# Changing a nanobody against ferrous iron transport protein A

A proline in a target loop lies against three of the starting nanobody's side chains, beside a stretch of β-sheet. The target is ferrous iron transport protein A from a Deltaproteobacteria bacterium, possibly one domain of it. All structures and binding effects here are inferred by computation, not observed.

Target sequence: MPPLSTLPAGESGEIAAINADHHTISRLHSTGFSVQTQVQMIQNTGKGPLIVFVRGTEIALGRREADSIMITGTNSLEEAEK

Starting nanobody: QVQLQESGGGLEQPGGSLRLSCATSGVFGPGDQFGWYRQAPGKQRELVATFDSEGDTNYADFVEGRFTISRDNAKNTVYLQMNGLRPEDTAVYYCHALIEDEDSGLFDRYWGQGTQVTVSS

Predicted complex (target, then binder):
């Protein structure tokens, strides 16, 4: 499963896992990043911060944090169960 | 608190040039990113260009080499040089900053007030 940091701008995926320490997981959860949540990449220039759309809002996060978020279902907004 | 103030917008003819400026109230830190977005009437705001603290730039595909983002370190000012202007470049242009919160790894987002760019036909 690729990390969120590799998702190209304009593409979407589903959060499959968050491989981070407890403090980081707690902050990501409170921001709206949780397993099975859809995420769309808004801005990914290959370096520096990323901007994603998640749960109806745009969130800016560091690449280190995005490296810890594993995604599935890239290139599609449809759920696997459709 | 970061404040962003744009200037340099105006009316131009097709093929003309404008230089947008964004004065910032702070110094650039490691991890920070500055950029320009635009929003035309009835459209969503879209990225134009970014500039990070390492000097790396990125441009939207529609820029097609016509715009250049740059920075003056001494003045804490970010610029967008716009050449080869087209009517479809007509929009409000916004300065945008992502300022790192190193404790959380999240970024605070800041916007300027916007400056109007109008390219007549």
């Amino acid at each position: 499963m690729p990390p969120l940091s590799t998702l190209p701008a304009g593409e979407s995926g589903e959060i499959a896992a968050i491989n981070a320490d407890h403090h980081t997981i707690s902050r990501l959860h409170s921001t709206g990043f949780s397993v099975q949540t859809q995420v769309q990449m808004i801005q990914n220039t290959g370096k520096g911060p990323l901007i994603v759309f998640v749960r109806g809002t745009e969130i800016a996060l560091g690449r280190r944090e995005a490296d810890s978020i594993m995604i599935t279902g890239t290139n599609s907004l449809e759920e696997a169960e459709k | 608190q970061v404040q962003l103030q744009e200037s340099g917008g105006g009316l131009e003819q097709p093929g003309g040039s404008l230089r947008l400026s964004c004065a910032t109230s702070g110094v650039f830190g490691p991890g920070d990113q500055f950029g320009w977005y635009r929003q035309a009437p009835g459209k969503q705001r879209e990225l134009v260009a970014t500039f990070d603290s390492e000097g790396d730039t990125n441009y939207a595909d529609f820029v097609e080499g016509r715009f250049t983002i740059s920075r003056d370190n001494a003045k804490n000012t970010v610029y967008l040089q716009m050449n080869g202007l087209r009517p479809e470049d007509t929009a409000v242009y916004y300065c945008h900053a992502l300022i790192e919160d190193e404790d959380s790894g999240l970024f605070d987002r800041y916007w300027g007030q916007g400056t109007q760019v109008t390219v007549s036909s």

Numbering is sequential along each chain and follows no antibody scheme. The proline is target P49, met by binder Q33, L98 and F107. Binder Q33 and Y37 hydrogen-bond to target Q43, CDR2 faces target T45 and K47, and CDR3 runs along the target from E58 to G62. The starting nanobody is the first lead.

## Design 1: T50->N + S104->N

Binder T50 in CDR2 grazes target Q43 and T45, and S104 in CDR3 grazes target R27 and E65. Set against the current lead, the pair is predicted to underperform by a wide margin and is dropped. No reliable pose emerges, so the loss cannot be traced to a contact or to either asparagine.

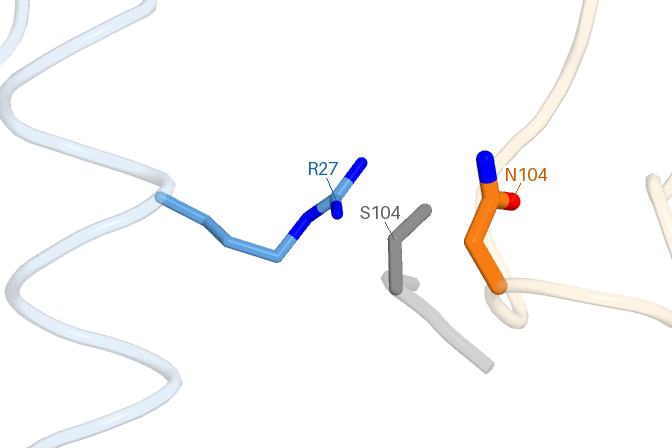
S104->N near target R27, laid onto the earlier design's pose, with the old side chain gray, the new one orange and the target blue. Each close-up shows one of several predicted models, with close polar atoms joined by dashes; a bond that most other predictions lack is treated as absent in the text.

## Design 2: S104->L + R109->Y

S104 has only marginal contacts, but R109, also in CDR3, lies across target I51 and A60 and forms a salt bridge with E58. The short version: worse predicted binding, and the lead stays. The modelled pose is again too uncertain to show why.

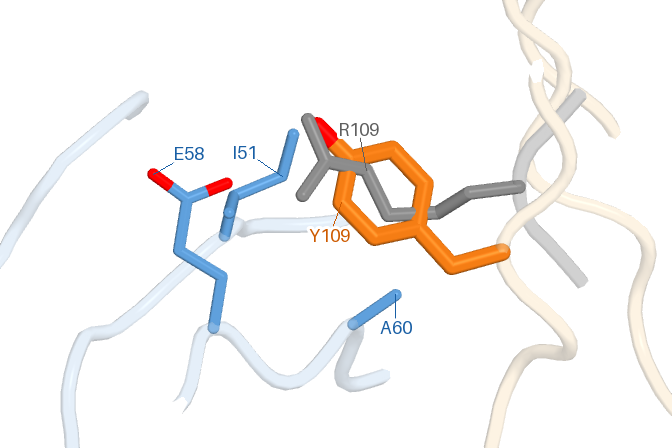
R109->Y beside target I51, E58 and A60.

## Design 3: D103->G + L106->F

In CDR3, D103 has no lasting target contact, and L106 rests on target L61 alone. On a quick pass, the pair seems to help modelled binding, and both changes carry forward.

F106 keeps target L61 and adds the helix residues R27, L28 and T31, while G103 only brushes target R64. The larger ring plausibly fills the space between helix and strand, although its share cannot be separated from the glycine's.

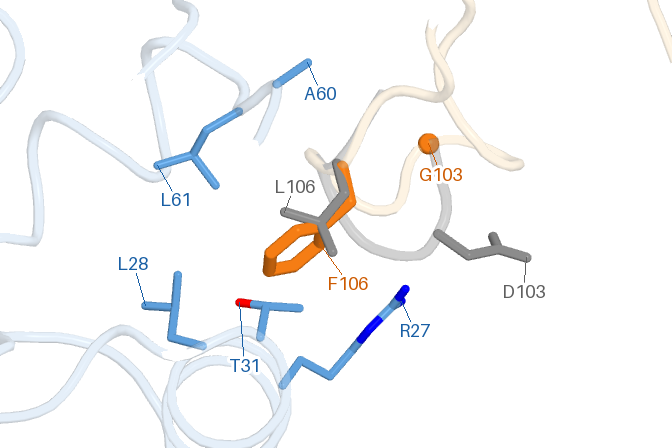
L106->F and D103->G with target R27, L28, T31, A60 and L61.

## Design 4: F106->E + F107->L

F106 spans the target's helix and strand. Its neighbour F107 covers target P49, A60, L61 and G62, with a main-chain hydrogen bond to A60. This variant is expected to leave the nanobody far less able to bind, and it is discarded.

It has no dependable pose. A charge in a largely nonpolar patch and the loss of two rings could each be costly.

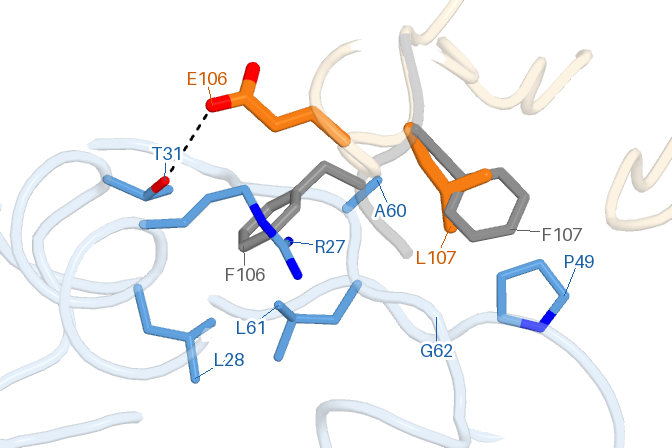
F106->E and F107->L among target R27, L28, T31, P49, A60, L61 and G62.

## Design 5: N58->S + G103->Y

Binder N58 in CDR2 sits against target T45, and G103 skims target R64. In predicted standing, the pair falls below the current lead, which is retained.

S58 still meets T45, and Y103 finds no stable partner. Target R27 gains a backbone hydrogen bond from binder S104 but loses its packing with F106. That suggests a shift in CDR3, which cannot be assigned to either change.

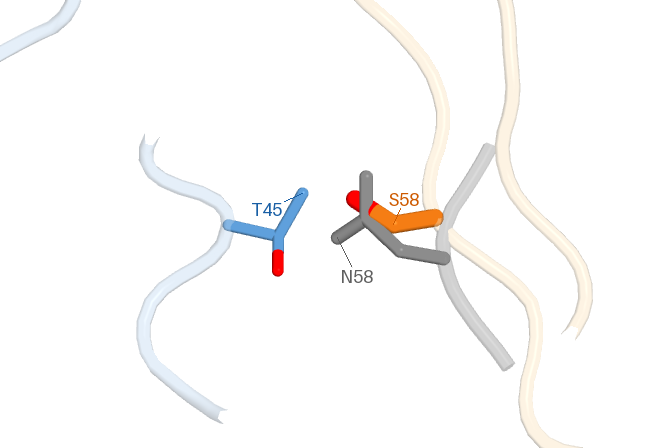
N58->S next to target T45.

## Design 6: L98->D

L98, near the start of CDR3, lies on target P49 and I51. In brief, binding is predicted to worsen, so leucine stays.

D98 reaches only P49, and framework L47 loses contact with target Q43. Aspartate is probably too short and too polar to cover this hydrophobic patch.

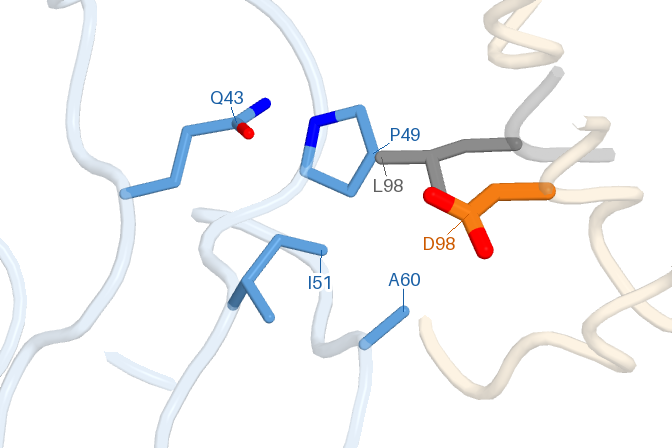
L98->D with target Q43, P49, I51 and A60.

## Design 7: G103->W + G105->M

G103 is at the fringe of the interface, whereas G105 makes a main-chain hydrogen bond with target G62. At a glance, the pair seems binding-neutral in the model, and the lead is unchanged.

W103 leans on target R27. M105 keeps the G62 bond and adds contacts with target R27, L28 and E65. The extra packing brings no net gain, perhaps because it is offset by the loss of backbone shapes that glycine allows.

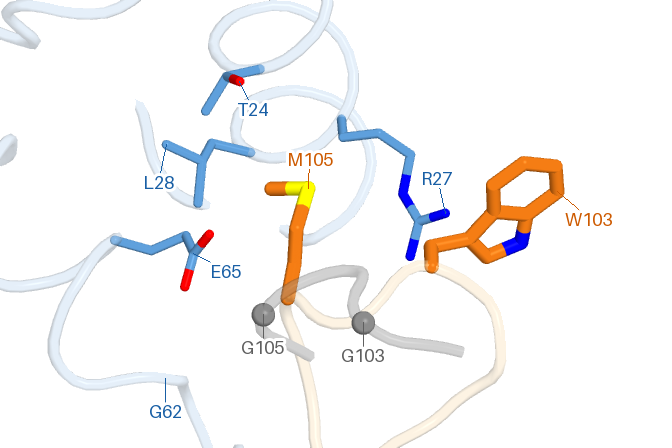
G103->W and G105->M near target T24, R27, L28, G62 and E65.

## Design 8: Q33->Y

Q33 in CDR1 hydrogen-bonds to target Q43 and touches P49. The tyrosine variant is predicted to be less able to bind and is set aside.

Y33 lies on target G48 and P49 without the Q43 bond. Binder D56, F106 and F107 also lose their contacts with target K47, T31 and G62, respectively. The ring appears to give up a polar match and disturb the wider fit.

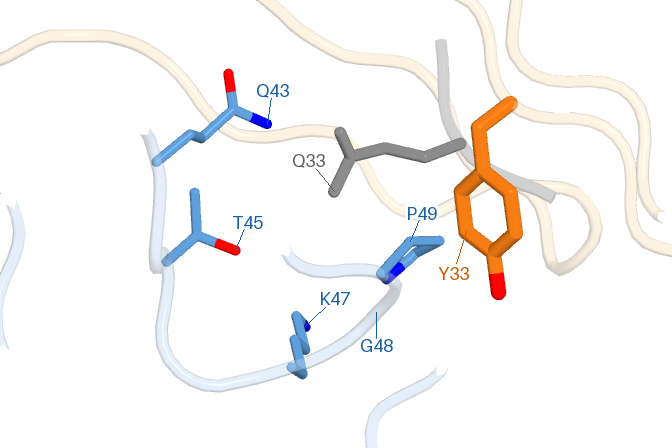
Q33->Y facing target Q43, T45, K47, G48 and P49.

## Design 9: G103->Q

G103 makes only glancing contact with target R64. A quick read says glutamine hurts computed binding, so glycine remains.

Q103 merely grazes target R27, and the contacts do not explain the loss. This position may act through the shape of the loop.

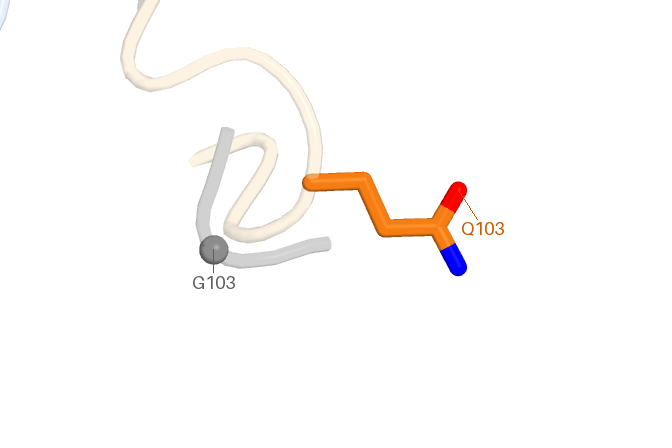
G103->Q, with no target residue close enough to draw.

## Design 10: F106->Q + R109->K

F106 nestles among target R27, L28, T31 and L61, while R109 pairs with target E58 and covers I51 and A60. Against the current lead, this set is predicted to underperform and is not kept.

Q106 trades the ring's packing for a hydrogen bond to T31. K109 lies along I51, E58 and A60, bonding to the E58 backbone in place of the salt bridge. Binder F107 also loses its main-chain bond to A60. Lost aromatic packing is a plausible cause, but the changes are confounded.

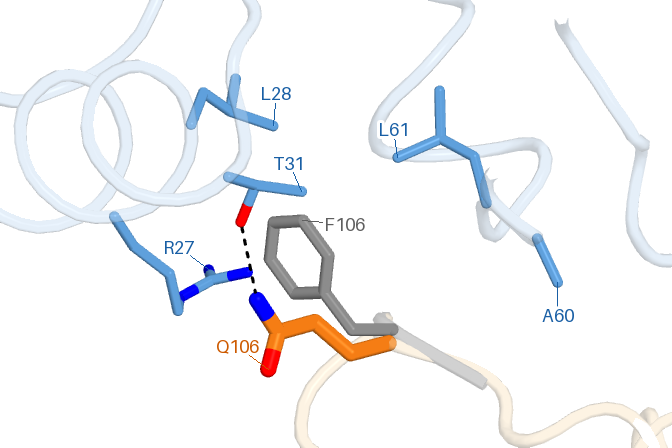
F106->Q with target R27, L28, T31, A60 and L61.

## Design 11: G105->K

G105 holds target G62 backbone to backbone. The short version here: much worse predicted binding, and the lead stands.

K105 loses that hydrogen bond and only skirts target R27, G62 and E65. Size alone is an unlikely explanation, since methionine keeps the bond in design 7. A positive charge near the target's arginines may push the loop out of place.

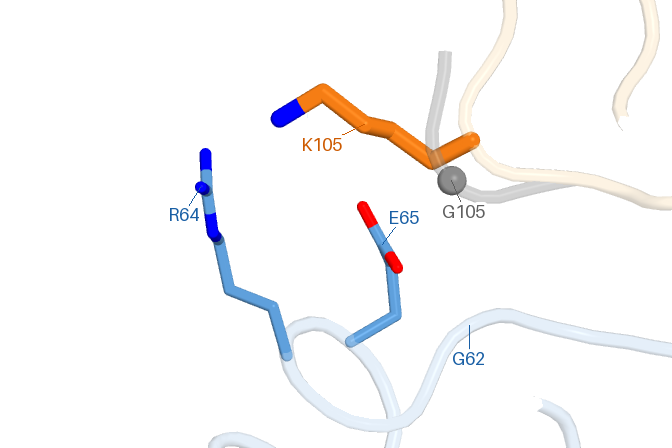
G105->K beside target G62, R64 and E65.

## Design 12: L98->V + G105->A

L98 covers target P49 and I51, and G105 bonds to target G62. The variant is expected to be much less able to bind, and neither change is retained.

V98 keeps P49 but loses I51, as aspartate does. A105 preserves the G62 bond and touches target E65. Shorter reach at 98, a less pliable backbone at 105, or both could account for the drop.

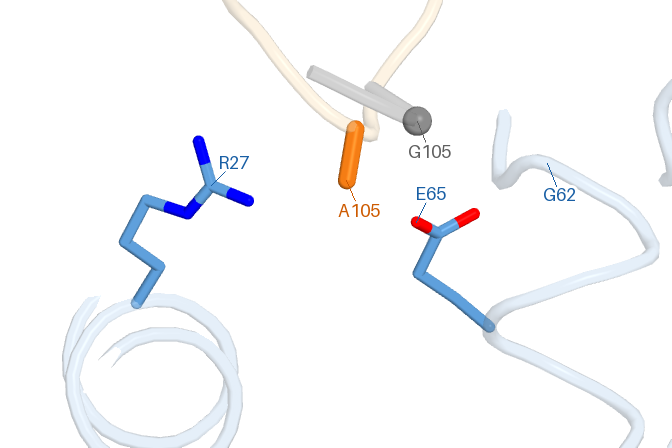
G105->A near target R27, G62 and E65.

## Design 13: E54->D + N58->S

Binder E54 in CDR2 pairs with target K47 in the starting design but has no persistent contact in the current lead. N58 rests on target T45. This set is predicted to outperform the current lead, and both changes carry forward.

D54 remains unengaged, S58 keeps T45, and binder S104 gains a backbone hydrogen bond to target R27. The local contacts offer little explanation. Both the serine and that bond also appear in design 5, so neither guarantees a gain.

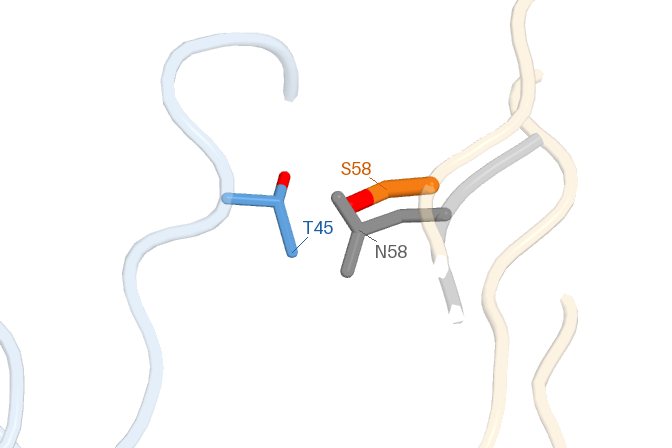
N58->S alongside target T45.

## Design 14: R109->F

R109 combines packing on target I51 and A60 with the salt bridge to E58. In short, predicted binding is worse, and the change is dropped.

F109 spreads over target I51, E58, I59 and A60. Binder L98 gains target A60, and D101 forms a salt bridge with target R27, while S104 loses its R27 bond and F106 loses a contact with I59. The ring offers the E58 carboxylate no polar partner, which may outweigh the added packing.

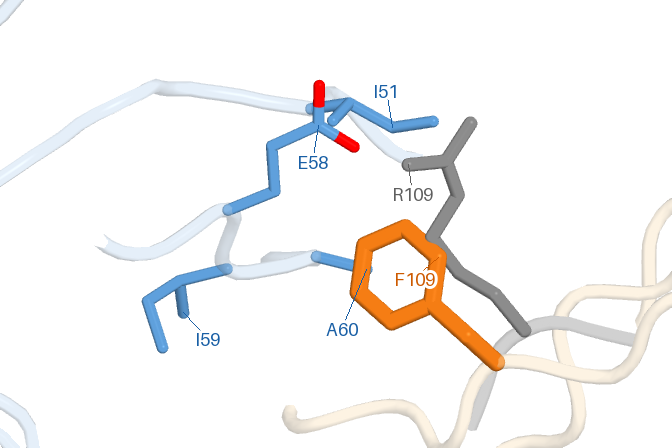
R109->F over target I51, E58, I59 and A60.

## Design 15: Q33->L

Q33 supplies both a hydrogen bond to target Q43 and contact with P49. On a quick look, leucine seems to hurt modelled binding severely, so glutamine stays.

L33 retains only P49. Binder L98 picks up target A60, but S104 and F106 let go of target R27 and I59, respectively. Leucine and tyrosine both keep P49 and lose Q43, pointing to the hydrogen bond as the likely requirement.

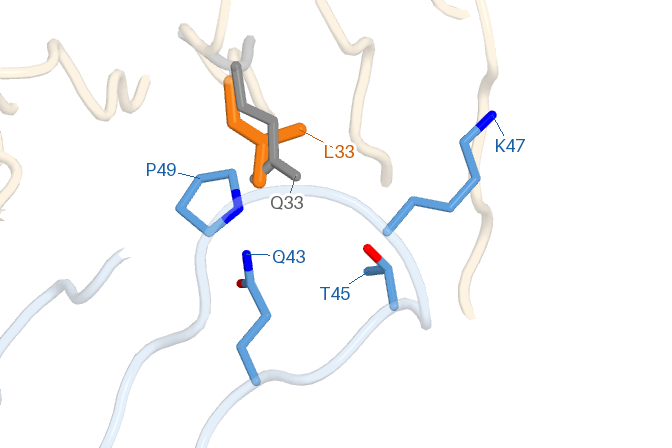
Q33->L with target Q43, T45, K47 and P49.

## Design 16: G105->N

G105 meets target G62 through its main chain. Asparagine is predicted to leave the nanobody less able to bind and is not adopted.

N105 keeps the bond and presses on target G62 and E65. Target R27 exchanges its bond with binder S104 for a salt bridge with D101. Keeping the G62 bond is apparently not enough, and a side chain here may rearrange the neighbouring loop.

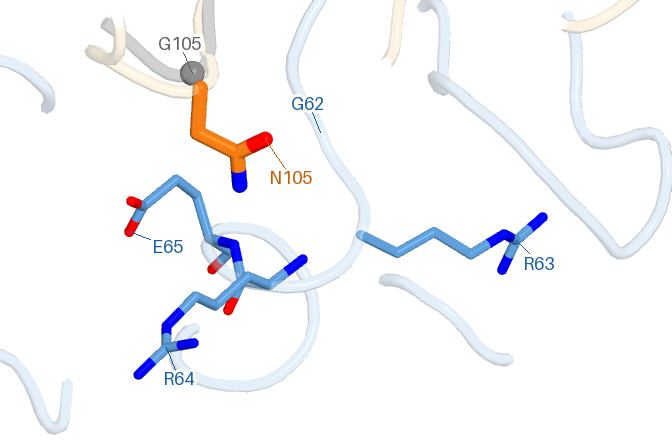
G105->N beside target G62, R63, R64 and E65.

## Design 17: R109->Q

R109 lies over target I51 and A60, its charge paired with E58. In predicted standing, glutamine outperforms the current lead and is carried forward.

Q109 hydrogen-bonds to E58 without arginine's packing, and binder S104 loses its bond to target R27. The contacts alone do not explain the gain. A shorter, neutral side chain may satisfy E58 at a lower cost in lost water and mobility.

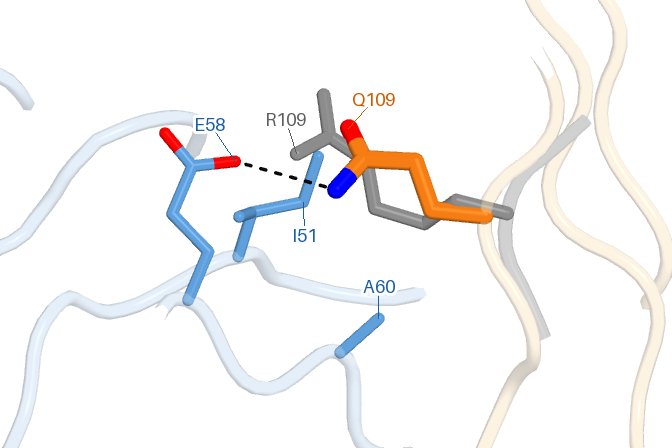
R109->Q with target I51, E58 and A60.

## Design 18: T50->I + S104->R

T50 lightly touches target Q43 and T45, as S104 does target R27 and E65. The summary: far worse expected binding, and the lead holds.

I50 stays marginal, while binder L47 and S58 lose Q43 and T45, respectively. R104 makes a backbone hydrogen bond to R27 but brings its positive charge close to target R64. Crowding around 50 and repulsion at 104 are both possible causes.

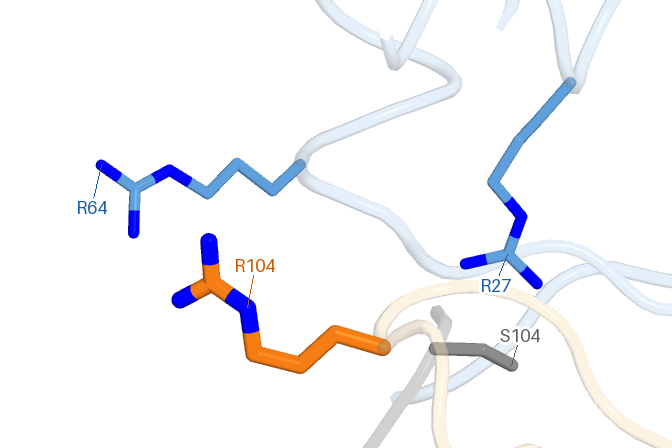
S104->R near target R27 and R64.

## Design 19: G31->V + D56->Y

G31 in CDR1 brushes target P49, and D56 in CDR2 lies against target K47. On a quick pass, the pair seems neutral for computed binding, so the lead is kept.

V31 has no regular contact, and Y56 takes over the packing on K47. Binder D54 gains a salt bridge with K47 and Q109 reaches target I51, while Q33 loses P49. These shifts may simply cancel.

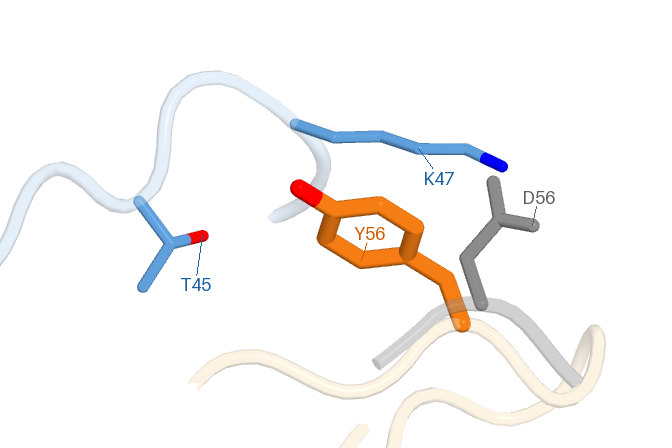
D56->Y beside target T45 and K47.

## The final design: E54->D + N58->S + D103->G + L106->F + R109->Q

Design 17 is the overall best. It is predicted to bind far better than the starting nanobody, with a confidently modelled interface.

Final sequence: QVQLQESGGGLEQPGGSLRLSCATSGVFGPGDQFGWYRQAPGKQRELVATFDSDGDTSYADFVEGRFTISRDNAKNTVYLQMNGLRPEDTAVYYCHALIEDEGSGFFDQYWGQGTQVTVSS

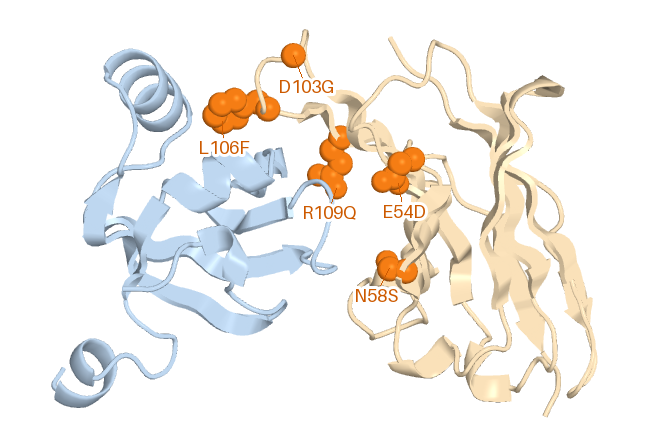
The whole final complex, with the target pale blue, the binder pale orange and side chains that differ from the start as orange spheres.

## What this target wants from a binder

The predictions favor a CDR3 that pairs its backbone with the target and covers the adjacent nonpolar surface. Binder G105 and F107 hydrogen-bond to the main chain of target G62 and A60. An aromatic ring at binder 106 bridges the target's helix and strand, and leucine at 98 has the reach to cover target P49, I51 and A60.

Around that core, the predictions favor modest polar side chains. Binder Q33 and Y37 bond to target Q43, and Q109 bonds to target E58, which also forms a salt bridge with framework R45. Binder L47, D56 and S58 rest on target Q43, K47 and T45, respectively. Position 56 appears tolerant, though it is changed only as part of a pair.

The predictions disfavor hydrophobic or aromatic replacements at binder 33, aspartate at 98 and a ring at 109. Glycine is the safest choice at 103 and 105, where even added packing brings no computed gain. Positive charge is best avoided at 105, and possibly at 104, near the target's arginines. Designs that replace F106, F107, T50 or S104 also fare worse, although that evidence comes entirely from paired changes.